Side-chain substitutions in a minibinder against a D-methionine ABC transporter protein

The target is the ATP-binding cassette (ABC) protein of a D-methionine transporter from Lactobacillaceae.

Target sequence: MSIIELNHINVNFKNSQKESIPAIKDVSLKIPTGQIFGIIGYSGAGKSTLVRTINLLQRPTSGSVLFNQTELTNLKPAALRQARQKIGMIFQHFNLMDSMTVRENILLPLQETTLTPPQKAAKVDVLLNQVNLTDLADQYPRQLSGGQKQRVAIARALVNDPDILISDEATSALDPKTTYQILQLLKELNAKYHLTIVLITHELEVVTALAQNVAIMAAGEIIETGPTQQIFNNPQTSFTQELIQYSKINPAWEVTDV

Starting minibinder sequence: MTFKELQEEDPVDEEIQYEFLEFLYYNPNIFDELFKEAKDKRKELTEEFVSEFAKKLDPDTHGKLVYFFRNFSGYFQFLFERF

All structures and binding outcomes described here are computed predictions, not measurements.

(1) Q17A leaves predicted affinity essentially unchanged. Gln17, in the binder's second helix, only grazes the target's Glu112, and alanine does the same, so the long amide side chain appears to add little. The starting design remains the parent, the best sequence so far, on which each substitution is made and against which it is judged.

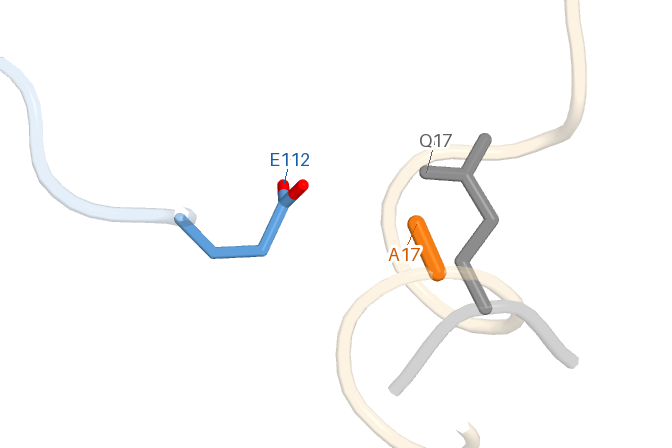
Q17A beside the target's Glu112, with the old side chain in gray, the new one in orange and target residues in blue. Each close-up shows one of several predicted models, with close polar atoms joined by dashes; the discussion ignores those that don't recur across predictions.

(2) E15P is predicted to destabilize the complex severely. Glu15, in the same helix, forms a salt bridge with the target's Arg81, whereas the variant cannot be placed reliably on the target. Proline removes the charge and also the backbone NH that a helix uses for hydrogen bonding. Either loss could contribute, and the substitution is dropped.

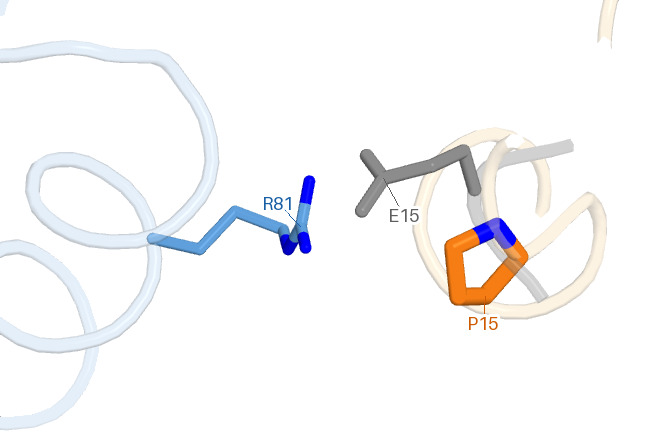
E15P laid onto the parent's pose, with the target's Arg81.

(3) With L79Y, computed binding holds steady. Leu79, in the binder's fourth helix, rests against the target's Ser99 and Met100 and hydrogen-bonds to Ser99 through its backbone. Tyrosine touches the same residues and reaches Met97, but the backbone bond disappears, as does a hydrogen bond from binder Arg82 to target Tyr140. The wider contact may offset these losses. The parent keeps leucine.

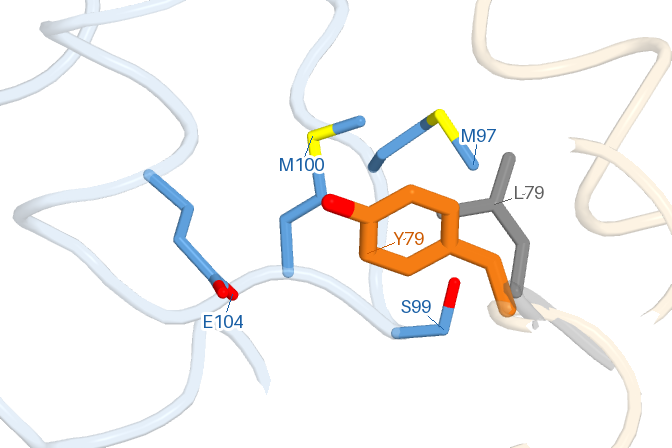
L79Y with the target's Met97, Ser99, Met100 and Glu104.

(4) Y18W is expected neither to help nor to hurt. Tyr18, in the second helix, lies against the target's Arg81 and Glu112 and hydrogen-bonds to the Arg81 backbone. Tryptophan gives up that bond, still covers both residues and extends to the target's Gln85. A larger ring fits here without evident benefit, so tyrosine stays.

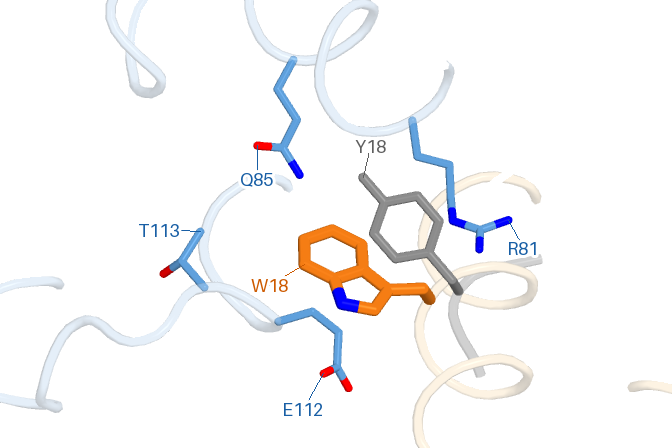
Y18W with the target's Arg81, Gln85, Glu112 and Thr113.

(5) R82F is predicted to bind far more weakly. Arg82, in the binder's fourth helix, forms a salt bridge with the target's Glu104 and hydrogen bonds to Tyr140 and the backbone of Ser99. Phenylalanine has neither a charge nor side-chain donors, and no dependable binding arrangement emerges for the variant. This polar patch seems poorly served by a hydrocarbon ring, and arginine is retained.

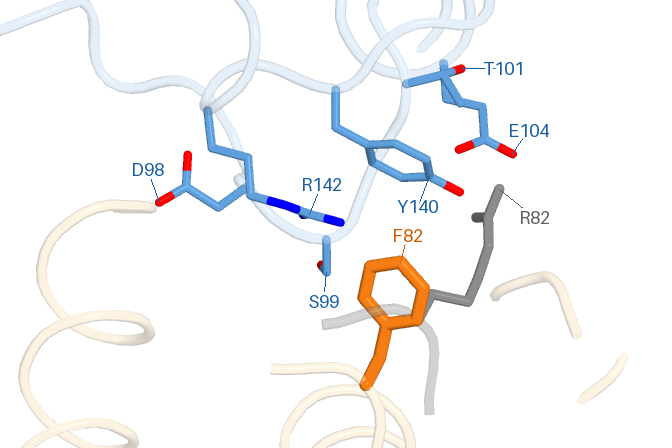
R82F with the target's Asp98, Ser99, Thr101, Glu104, Tyr140 and Arg142.

(6) Predicted affinity is much lower with L79D, which is discarded. The parent's leucine lies against the target's Ser99 and Met100, while the aspartate variant has no well-defined position on the target. Since tyrosine is tolerated here, the likely problem is a short, charged group in a place suited to a bulky neutral one. A carboxylate is costly to withdraw from water beside a methionine.

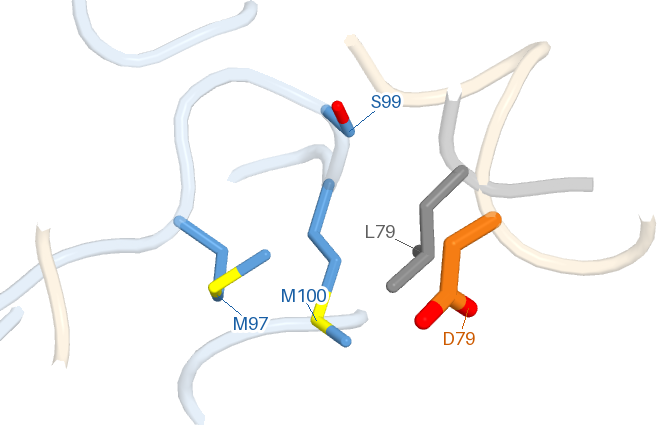
L79D laid onto the parent's pose, with the target's Met97, Ser99 and Met100.

(7) R82K is expected to hurt binding, though less than phenylalanine does. Lysine preserves the salt bridge to the target's Glu104 and still touches Ser99 and Tyr140, but no longer hydrogen-bonds to either. Positive charge thus appears to be only part of the requirement. Arginine's broad guanidinium group can donate hydrogen bonds over a wider span than lysine's amine, and it stays in the parent.

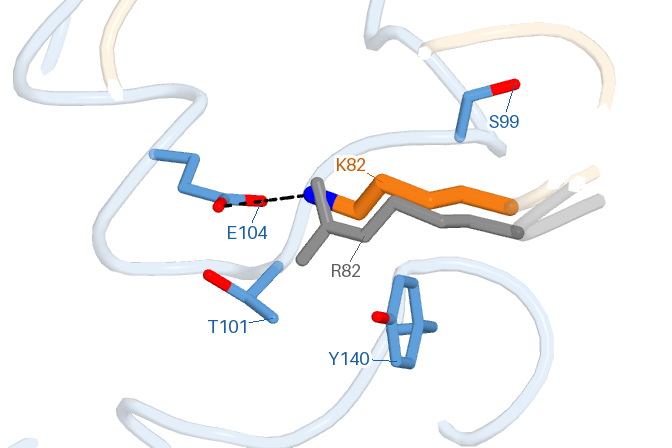
R82K with the target's Ser99, Thr101, Glu104 and Tyr140.

(8) Computed binding goes down sharply with P28Q. Pro28, in the binder's second helix, nestles against the target loop formed by Asn95, Leu96 and Met97. The glutamine variant yields no trustworthy model of the complex and is set aside. One plausible reading is that a long polar side chain cannot be accommodated so close to the loop.

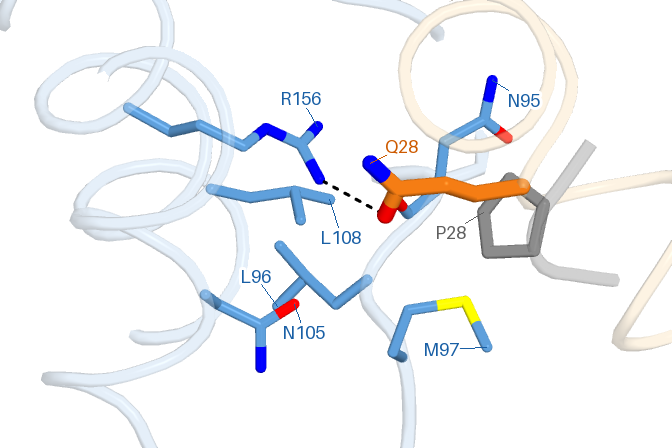
P28Q with the target's Asn95, Leu96, Met97, Asn105, Leu108 and Arg156.

(9) P28A is predicted to stabilize the complex. Alanine keeps proline's contacts with the target's Asn95, Leu96 and Met97 and adds a hydrogen bond from its own backbone to Asn95. Binder Asn29 also gains a backbone bond to Asn95, and binder Tyr26 comes against the target's Arg84. Glutamine would likewise restore the backbone NH that proline lacks, so the advantage probably lies in combining a freer backbone with a small side chain. This design becomes the parent.

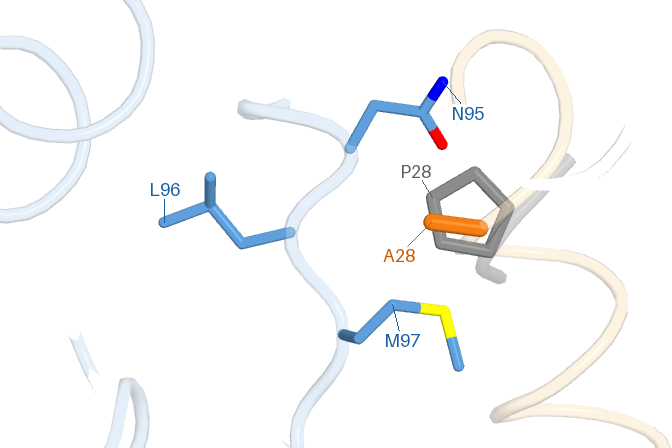
P28A with the target's Asn95, Leu96 and Met97.

(10) E15W lowers predicted affinity. In the new parent, binder Glu15 makes only glancing contact with the target's Ala78 and Arg81. Tryptophan lies more fully against both and reaches Pro77, so the extent of contact does not explain the result. An acid may simply suit the neighborhood of Arg81 better than a large ring does, even without a close salt bridge. Glutamate is kept.

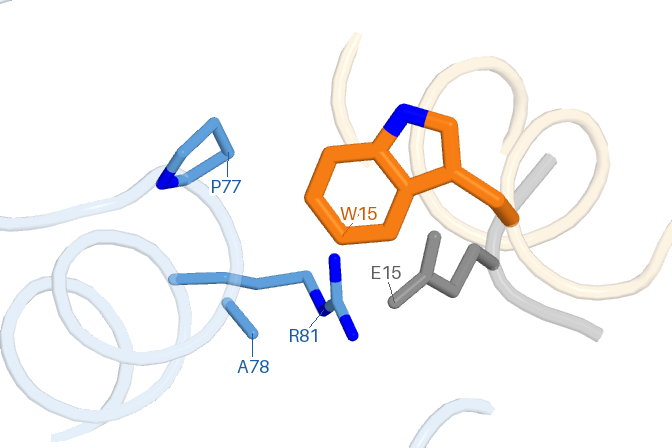
E15W with the target's Pro77, Ala78 and Arg81.

(11) L21F is predicted to bind about as tightly as the parent. Leu21, in the second helix, contacts the target's Gln111. Phenylalanine spreads onto Leu108 and Glu112 as well, and binder Glu15 settles against Arg81. The site evidently has room for a ring, but the added contact brings no computed gain, and the substitution is not carried forward.

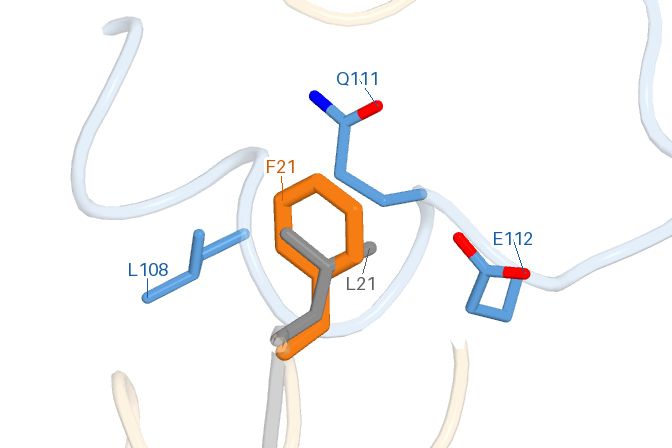
L21F with the target's Leu108, Gln111 and Glu112.

(12) With E22K, the complex is predicted to be less stable. Glu22, also in the second helix, lies along the target's Arg81 and Arg84 and forms a salt bridge with the latter. Lysine instead puts a positive charge near Arg84. Binder Tyr26 loses its contact with that arginine, although it gains a hydrogen bond to the target's Asn55. Exchanging attraction for repulsion is the likely cause, and the parent keeps its acid.

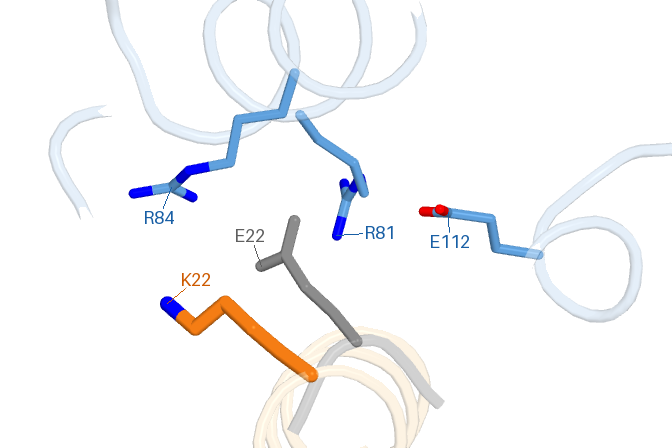
E22K with the target's Arg81, Arg84 and Glu112.

(13) F83L makes no appreciable difference to computed binding. Phe83 is the binder's last residue, just beyond the fourth helix, and leans on the target's Asp98. Leucine makes the same contact, which suggests that an aromatic ring is not required. The parent is unchanged.

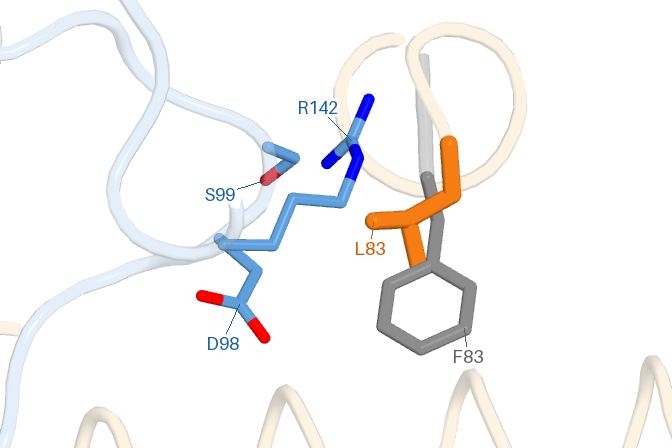
F83L with the target's Asp98, Ser99 and Arg142.

(14) Predicted affinity stays level with N29L. Binder Asn29, in the second helix, hydrogen-bonds to the target's Asn95 through its backbone, and leucine preserves the bond. Such a bond need not depend on the side chain, which may be why polar and nonpolar residues perform alike. Asparagine remains.

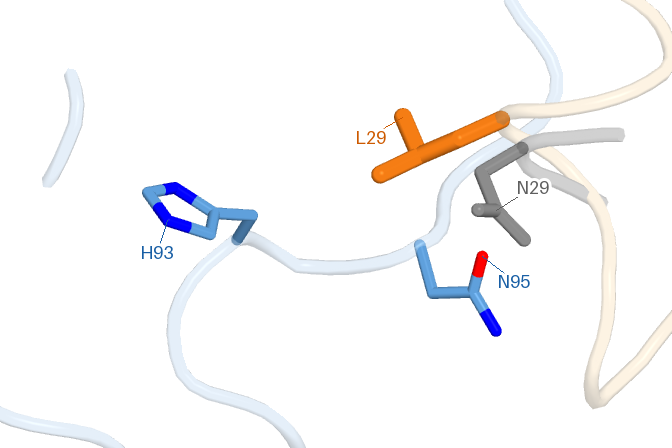
N29L with the target's His93 and Asn95.

(15) D32N is predicted to bind more tightly. Binder Asp32, in the second helix, hydrogen-bonds to the backbone of the target's Asp98, but in doing so holds its negative charge near that residue's carboxylate. Asparagine has nearly the same shape and no charge, and its amide can donate hydrogen bonds as well as accept them. It keeps the Asp98 contacts and adds a bond to the Leu96 backbone. Relief of repulsion and the new bond probably both contribute, and this design becomes the parent.

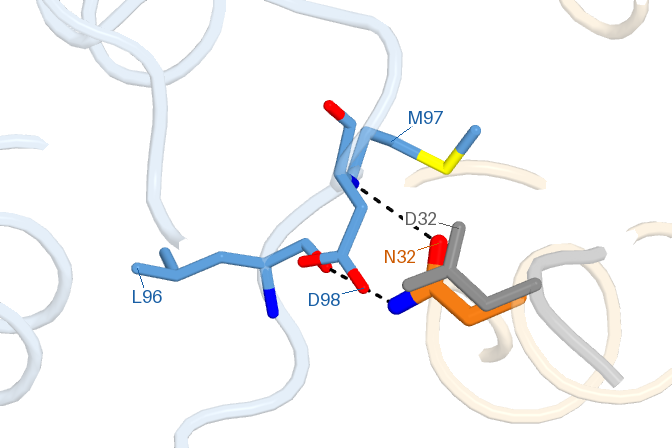
D32N with the target's Leu96, Met97 and Asp98.

(16) Y18P leaves the predicted stability of the complex about where it was. Like tyrosine, proline contacts the target's Arg81 and Glu112. Binder Gln17 now lies against Glu112 and hydrogen-bonds to it, while binder Glu15 loses the salt bridge to Arg81 that it has in this parent. These shifts may cancel, although they do not explain why the helix tolerates proline here and not at position 15. Tyrosine is retained.

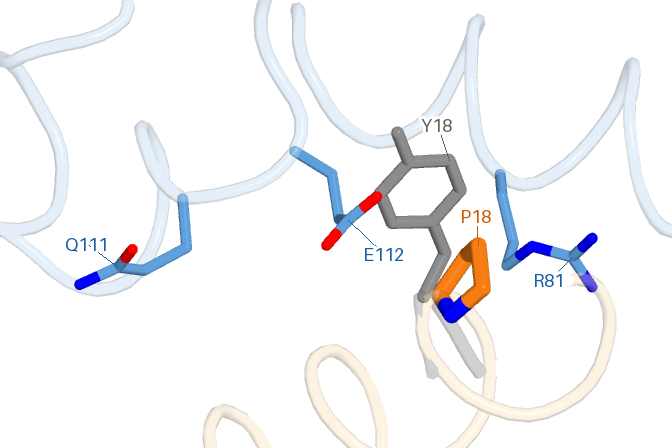
Y18P with the target's Arg81, Gln111 and Glu112.

(17) Computed binding goes down with N32Q. Binder Asn32 hydrogen-bonds to the backbone at the target's Leu96 and Asp98. Glutamine, one methylene longer, touches Met97 and bonds to both the backbone and side chain of Asp98, but loses the bond to Leu96. Both side chains are neutral amides, so the difference probably comes from reach, with the shorter one better matched to the loop's backbone. Asparagine stays.

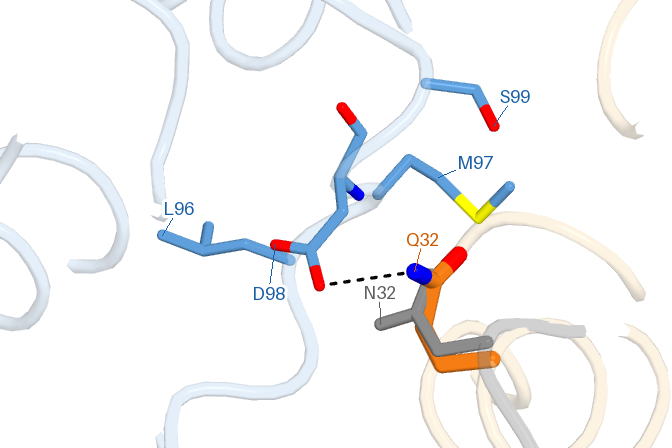
N32Q with the target's Leu96, Met97, Asp98 and Ser99.

The best design overall is P28A+D32N, from design 15. It is predicted to bind far more tightly than the starting minibinder, and its interface is modelled with confidence.

Final minibinder sequence: MTFKELQEEDPVDEEIQYEFLEFLYYNANIFNELFKEAKDKRKELTEEFVSEFAKKLDPDTHGKLVYFFRNFSGYFQFLFERF

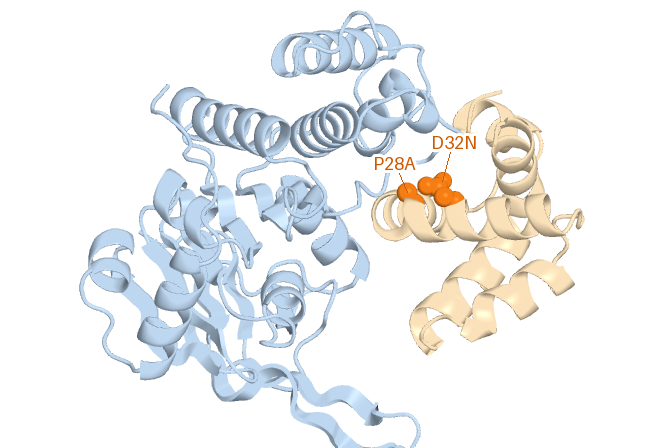
The final complex, with the target in pale blue, the binder in pale orange and the side chains changed by P28A+D32N as orange spheres.

The predictions favor a binder that fits closely along the target loop from Asn95 to Met100. This calls for a small residue at binder position 28, with alanine preferred to proline, and a short neutral amide at 32 to meet the backbone of Leu96 and Asp98. Position 79 suits a bulky uncharged side chain beside Ser99 and Met100. Among the charged positions, the models prefer arginine at 82, facing the target's Glu104, Ser99 and Tyr140, and glutamate at 22 and 15, near its Arg84 and Arg81.

Binder Leu24, Tyr25, Tyr26 and Phe31 also carry the modelled interface. Their nonpolar surfaces meet the target's Leu57, Met97, Leu108 and Pro109, and the tyrosines hydrogen-bond to Asn95 through their backbones, but no substitution tests these positions. Binder positions 17, 18, 21, 29 and 83 accept the replacements tried with little predicted effect.

The predictions argue against like charges at binder positions 22 and 32, an acid at 79, glutamine at 28 or 32, proline or tryptophan at 15, and lysine or phenylalanine at 82. Larger rings at 18, 21 and 79 widen the contact without raising computed affinity. The predicted gains come from side chains of similar or smaller size that allow better hydrogen bonding to the target's loop.